The target is a LOG family protein from Calditrichota bacterium.

Target sequence: MNKLKIIGVMGSGNDEHLEFSEPLGKWIAESGFHLLTGGGGSGVMQVVSKTFVETKKRSGLSLGVIPGKVENRKYKSHSGYPNPWIEVPLYTHLPFSGKKGTDPLSRNHINILSADYIVVLPGSYGTISEVELALQYNKPAVGFYKNFLLLTKMNIKIPHFNKLEEVSDYILKRIKI

Starting binder sequence: MYTATVIPAGADDDSDDAVILTANYLAEAVEQVFEYNEETGGDYRVTIRDEDGEATHEFPIEN

Co-folded model of the target and the binder:
């Protein structure tokens, strides 16, 4: 049996971007992939995780790589992590994310390295950190958005589409199964 | 450590009007650049360099 491939999803920690995040979660589930996120309790991570889990026709699991730290020999995850739609939380001692998301002690490195393909939804400076890591590690990535203003302003070019079927076709032709 | 050099659009690269912004992370440097532009409203050429001095991003700001 071939192992299921992992689709990593990144995007706004605050804005849900429902026109993209909801259909994406369903598509990942129905297409037979694992979903990988940072496990956050708001925005894109929450919506994609929820719609993935709520999709009845699926083979994969909702994975989350959870930021946390060890102090005085005790572990604490970040408040609000994992969201309820993370079926397999992978707890880390890596406390950084967001604007510090490229730090060696950021769990974002695990997310980017572990994904077989990455989907980028609109976001802000924290999402830029994750895009930077995807580029650094030469991870395949595709944008699912109409506009991602910050990427445009920075002249960062990634392939992107505003229709799910185009994202689906792009990934399925390129992801190794 | 990232260094963002923010130069007025018509100025030479060594202009006295260049502003140097530094941060430990790319995202923080980018945030500082756009905060600077929000405060000043000018047209700029931006170059962000990593700690090895390699230019990693170059883009204009136009208002």

All structures and binding effects described here are predicted by computation, not measured in the laboratory.

## Variant 1: H57Y

Predicted binding after H57Y is on par with that of the running best, the starting design. In the binder's fourth strand, His57 packs against target Ile156. The larger tyrosine also reaches target Met154, without evident benefit, and is not kept.

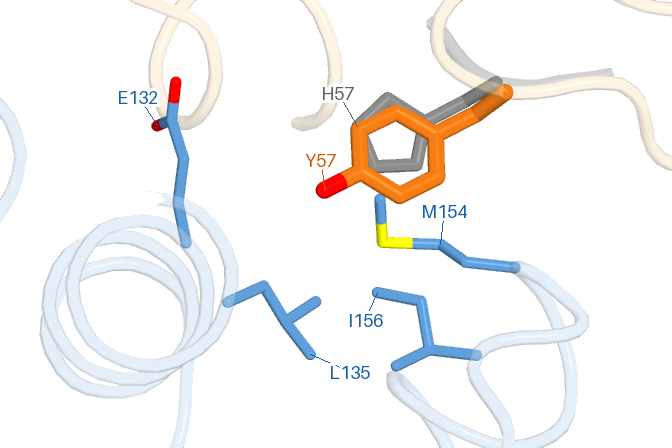
H57Y near target Glu132, Met154 and Ile156, with the old side chain gray, the new one orange and target residues blue. In every panel, a dashed line is a polar contact in that particular model; the text counts only contacts that most of the models share.

## Variant 2: P60S

The P60S variant shows reduced predicted binding and is dropped. Binder Pro60, in the fourth strand, grazes target Lys153 and Asn155, while serine grazes only Lys153. Target Glu132 trades its hydrogen bond with binder Tyr2 for one with His57, and binder Phe34 gains contact with target Met154. Losing the rigid proline may let the interface shift unfavorably.

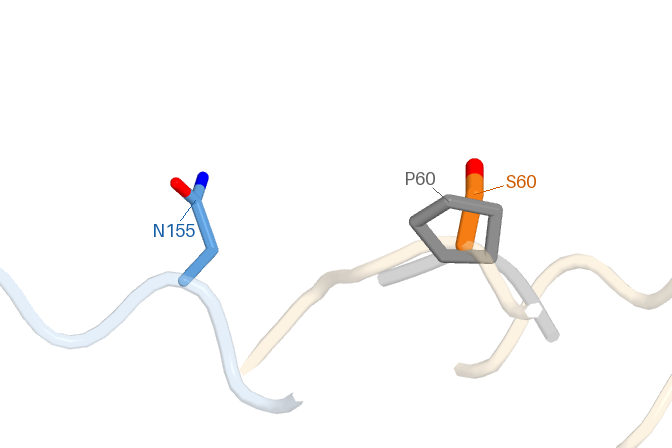
P60S beside target Asn155.

## Variant 3: Y2L, F34K, F59W

Together, Y2L, F34K and F59W are predicted to be strongly destabilizing for binding. In the running best, binder Tyr2 hydrogen-bonds to target Glu132, Phe34 packs against target Leu150 and Lys153, and Phe59 against Lys153 and Met154. The variant has no reliable placement on the target. A lysine facing Lys153 could be repelled, but the replacements cannot be judged separately.

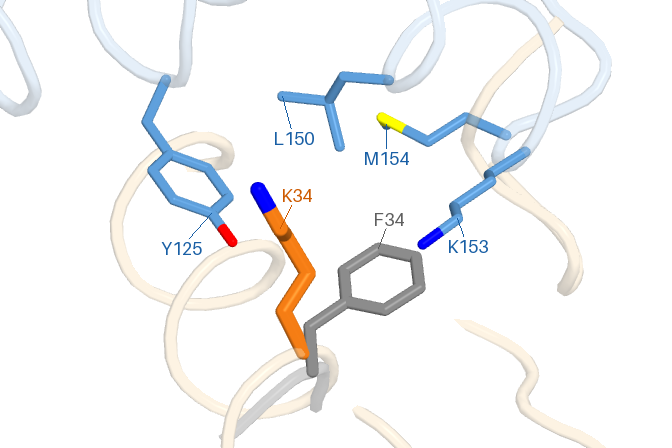
F34K, overlaid on the earlier design's pose, near target Leu150, Lys153 and Met154.

## Variant 4: A27G, V30P, F59H

With A27G, V30P and F59H, the modelled binder plausibly binds far worse, and its position becomes uncertain. In the binder's helix, Ala27 normally contacts target Lys99 and Tyr125, and Val30 contacts Tyr125 and Met154. Glycine and proline both tend to weaken helices, while histidine at 59 offers Met154 a more polar partner. Any of these could contribute.

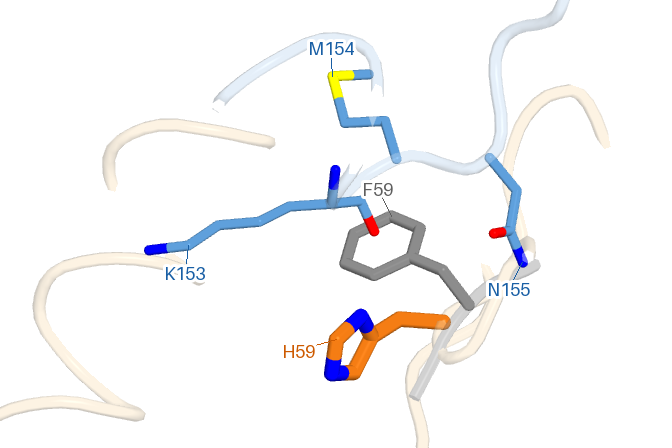
F59H, overlaid on the earlier design's pose, near target Lys153, Met154 and Asn155.

## Variant 5: A27V, F34Y, F59H

Predicted binding after A27V, F34Y and F59H falls far below that of the running best, with no dependable binding arrangement. Valine may crowd target Lys99 and Tyr125, and both aromatic replacements add polar atoms where the binder's phenylalanines meet target Leu150 and Met154.

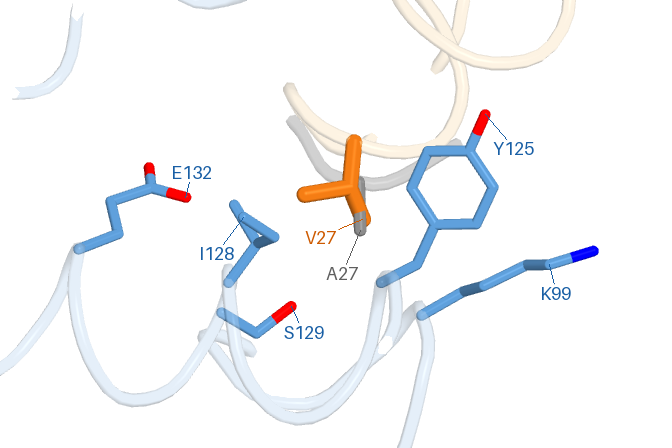
A27V near target Lys99, Tyr125 and Glu132.

## Variant 6: Y2K

The Y2K variant shows improved predicted binding and becomes the running best. In the binder's first strand, the tyrosine's hydrogen bond to target Glu132 gives way to a marginal lysine contact, and binder Leu26 gains packing against target Met154. The benefit may come from that packing or from positive charge near the glutamate.

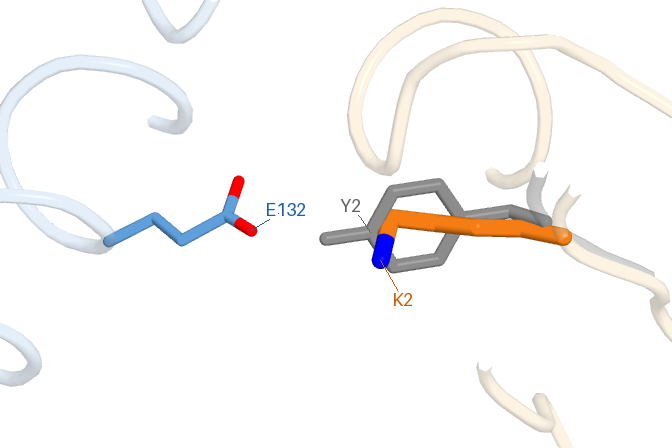
Y2K beside target Glu132.

## Variant 7: A29V, E35D, H57Y

The combination A29V, E35D and H57Y is computed to be neutral for binding and is not kept. Binder helix positions 29 and 35 make no lasting target contact before or after, and Tyr57 meets target Ile156 as histidine does. Binder Lys2 gains a salt bridge to target Glu132, without a net improvement.

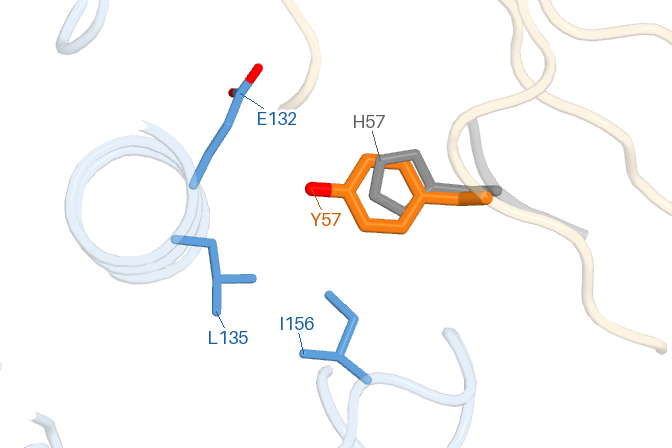
H57Y near target Glu132, Leu135 and Ile156.

## Variant 8: E35D

With E35D alone, the binder is expected to bind about the same, and the running best stands. The replacement shortens a helix side chain while preserving its charge, and neither form engages the target consistently.

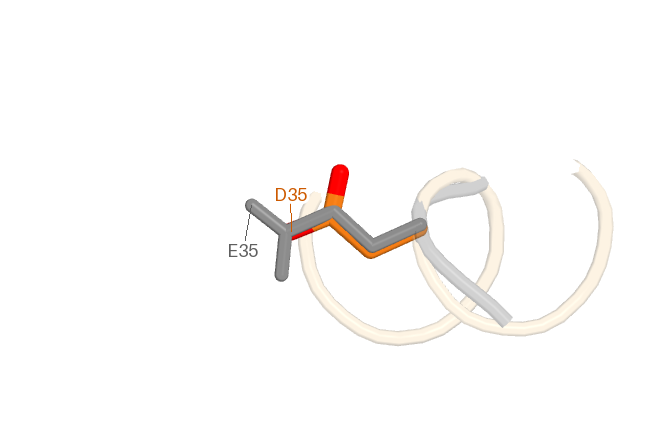
E35D, with no target residue close enough to be drawn.

## Variant 9: A27T, E31D, F59I

Predicted binding after A27T, E31D and F59I is much worse than that of the running best, and no trustworthy complex emerges. Binder Glu31 normally packs against target Lys99 and Tyr125 and forms a salt bridge with Lys99, which the shorter aspartate may not reach. Threonine also adds bulk at 27, and isoleucine removes the ring lying against target Lys153, Met154 and Asn155.

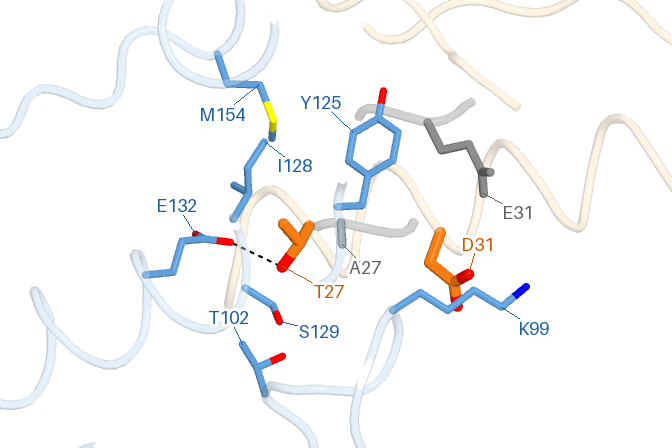
A27T and E31D near target Lys99, Tyr125 and Glu132.

## Variant 10: L26V, A27S, V30A

The L26V, A27S and V30A variant shows greatly reduced predicted binding, with no well-defined position on the target. Binder Leu26 normally packs against target Glu132 and Met154. The helix face loses nonpolar bulk at 26 and 30 and gains a hydroxyl at 27, beside target Tyr125. The individual effects are unresolved.

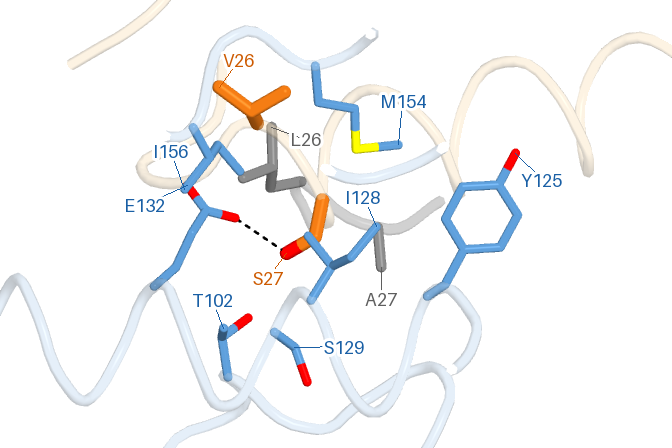
A27S and L26V near target Tyr125, Glu132 and Met154.

## Variant 11: V30A, D52N, H57Y

Jointly, V30A, D52N and H57Y are predicted to stabilize binding, and the variant becomes the running best. Binder Ala30 keeps contact with target Met154 but not Tyr125, and binder Phe34 now reaches Met154. Loop position 52 has no steady target contact, and Tyr57 stays against target Ile156. A smaller residue at 30 may let the helix settle better, although this variant does not isolate it.

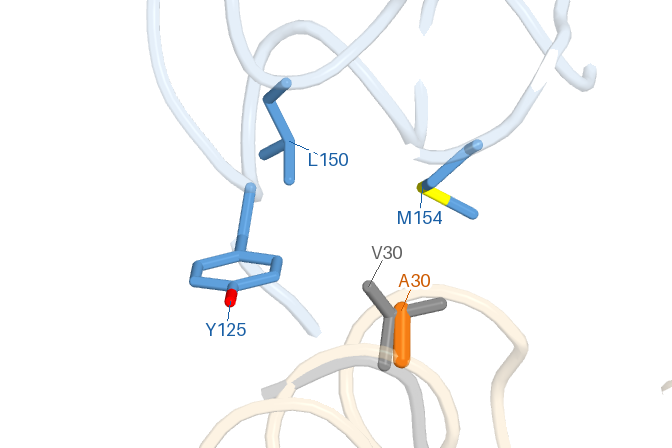
V30A near target Tyr125, Leu150 and Met154.

## Variant 12: N37Q

With N37Q, the modelled binder plausibly binds the same, and the replacement is not kept. Both residues are neutral amides, and neither makes a persistent target contact from this position in the binder's helix.

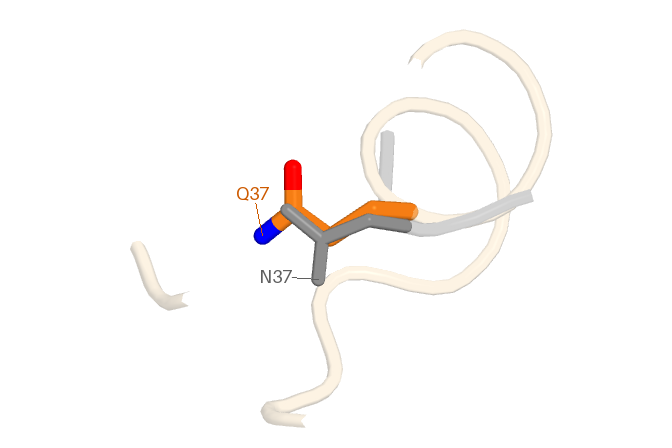
N37Q, with no target residue close enough to be drawn.

## Variant 13: Y25M, E31K, F59I

Predicted binding after Y25M, E31K and F59I is far poorer than that of the running best, and the placement is unreliable. Binder Tyr25, in the loop before the helix, normally packs against target Lys100 and Asp103 and hydrogen-bonds to Asp103. Methionine lacks its hydroxyl, lysine at 31 would face the like-charged target Lys99, and position 59 again loses its ring. All are possible causes.

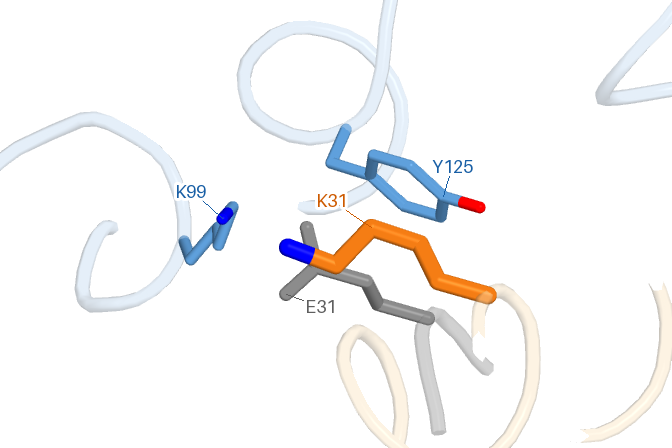
E31K, overlaid on the earlier design's pose, near target Lys99 and Tyr125.

## Variant 14: I7T, A11E, N24E

The I7T, A11E and N24E variant shows improved predicted binding and becomes the running best. Binder strand position 7 and loop position 11 have no steady target contact in either form. Asn24 has none either, while the glutamate replacing it in that loop approaches target Asp103, a normally unfavorable pairing of like charges. The contacts do not explain the gain.

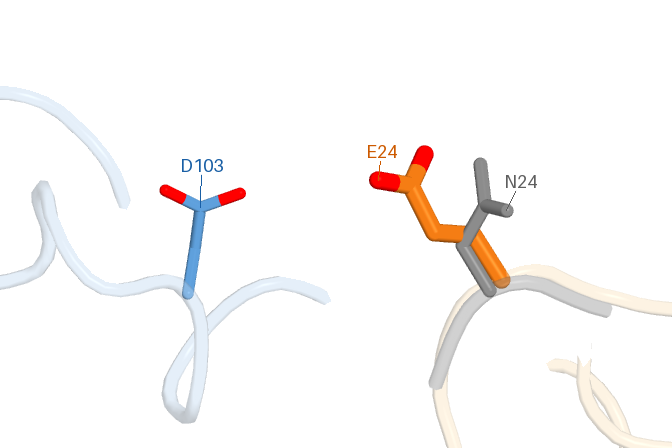
N24E beside target Asp103.

## Variant 15: Y25D, A30I, Y57L

The set Y25D, A30I and Y57L is computed to be severely destabilizing for binding, leaving no credible bound arrangement. Aspartate at 25 would put negative charge by target Asp103. Isoleucine may crowd target Tyr125 and Met154, both of which binder Ala30 touches in the running best. Leucine removes the ring against target Ile156.

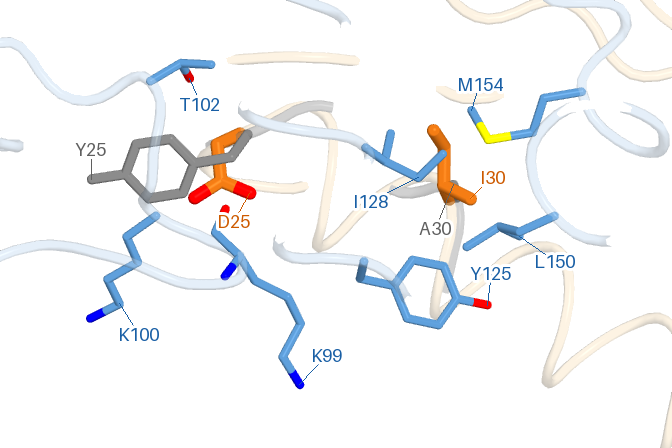
Y25D and A30I, overlaid on the earlier design's pose, near target Lys100, Tyr125 and Met154.

## Variant 16: Y25L, A27V, Y57R

With Y25L, A27V and Y57R, the binder is expected to bind much worse, and its position is again unresolved. Leucine cannot hydrogen-bond to target Asp103, valine adds bulk against target Lys99 and Tyr125, and arginine would bring charge to the nonpolar target Ile156. No single cause can be assigned.

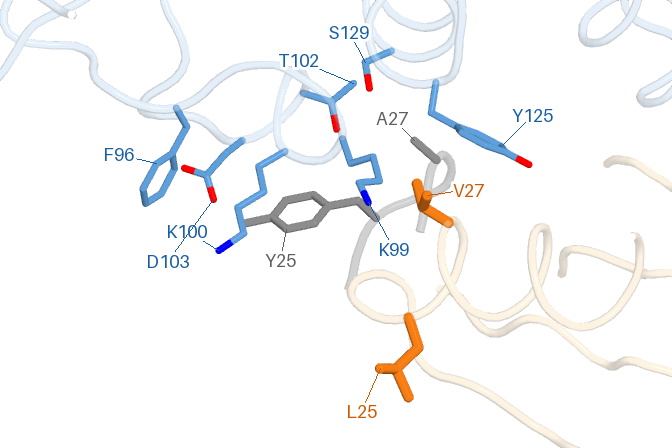
A27V and Y25L, overlaid on the earlier design's pose, near target Lys99, Asp103 and Tyr125.

## Variant 17: A30V

Predicted binding after A30V is far worse than that of the running best. Valine contacts target Tyr125 and Met154 just as alanine does, but binder Phe34 loses its packing against Met154. This single reversal suggests that alanine contributes to the gain in variant 11, probably by leaving room for closer packing.

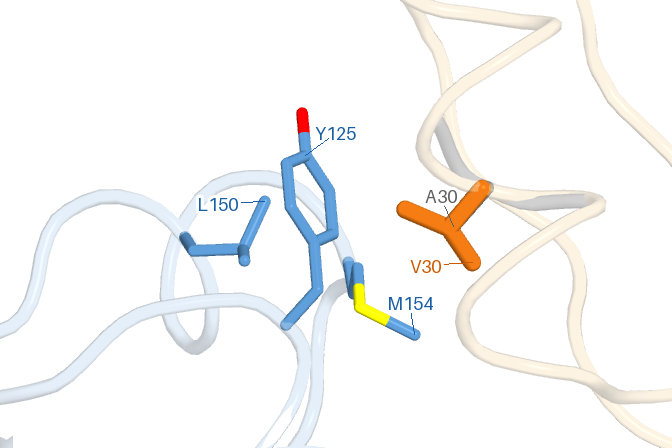
A30V near target Tyr125, Leu150 and Met154.

## Variant 18: Y25W

The Y25W variant shows sharply reduced predicted binding and no reliable placement. Tryptophan is aromatic, but it is bulkier and lacks the hydroxyl of binder Tyr25. The site at target Lys100 and Asp103 therefore appears to depend on tyrosine's shape, its hydrogen bond, or both.

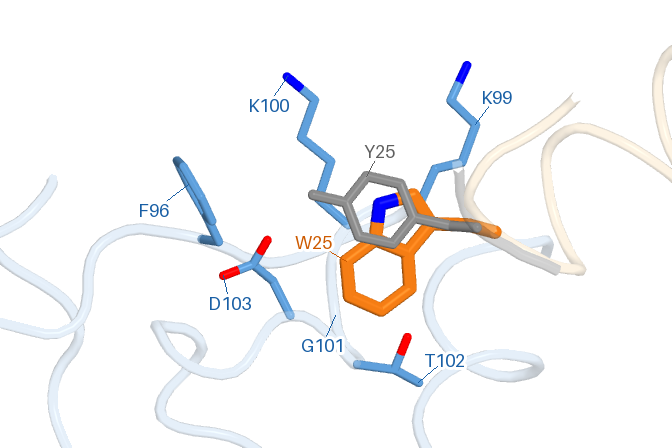
Y25W, overlaid on the earlier design's pose, near target Lys99, Lys100 and Asp103.

## Final design and target preferences

The best design overall is variant 14, carrying Y2K, I7T, A11E, N24E, V30A, D52N and H57Y. Its interface is modelled with confidence, and its predicted binding is far better than that of the starting design.

Final binder sequence: MKTATVTPAGEDDDSDDAVILTAEYLAEAAEQVFEYNEETGGDYRVTIRDENGEATYEFPIEN

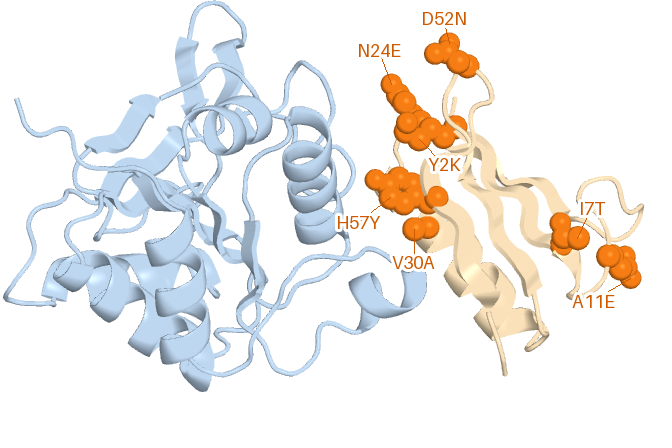
The final complex, with the target pale blue, the binder pale orange and side chains that differ from the start as orange spheres.

The predictions favor a binder with tyrosine at 25, against target Lys100 and Asp103, and a small alanine at 30, against target Tyr125 and Met154. Single replacements support both choices, as they do lysine over tyrosine at 2, near target Glu132, and proline over serine at 60.

The rest of the interface is judged mainly from combined replacements, so its requirements are less certain. The predictions favor keeping binder Leu26 against target Glu132 and Met154, a compact Ala27 against Lys99 and Tyr125, and Glu31 paired with Lys99. Binder Phe34 and Phe59 supply nonpolar rings around target Lys153 and Met154, and either histidine or tyrosine serves at 57 against Ile156. Conservative replacements at binder positions 35 and 37 make little difference.

The changes to avoid are extra bulk at 30 and loss of the tyrosine at 25. More tentatively, the predictions also disfavor branched side chains at 27, helix-breaking residues, positive charge facing the target's lysines, and replacement of either phenylalanine.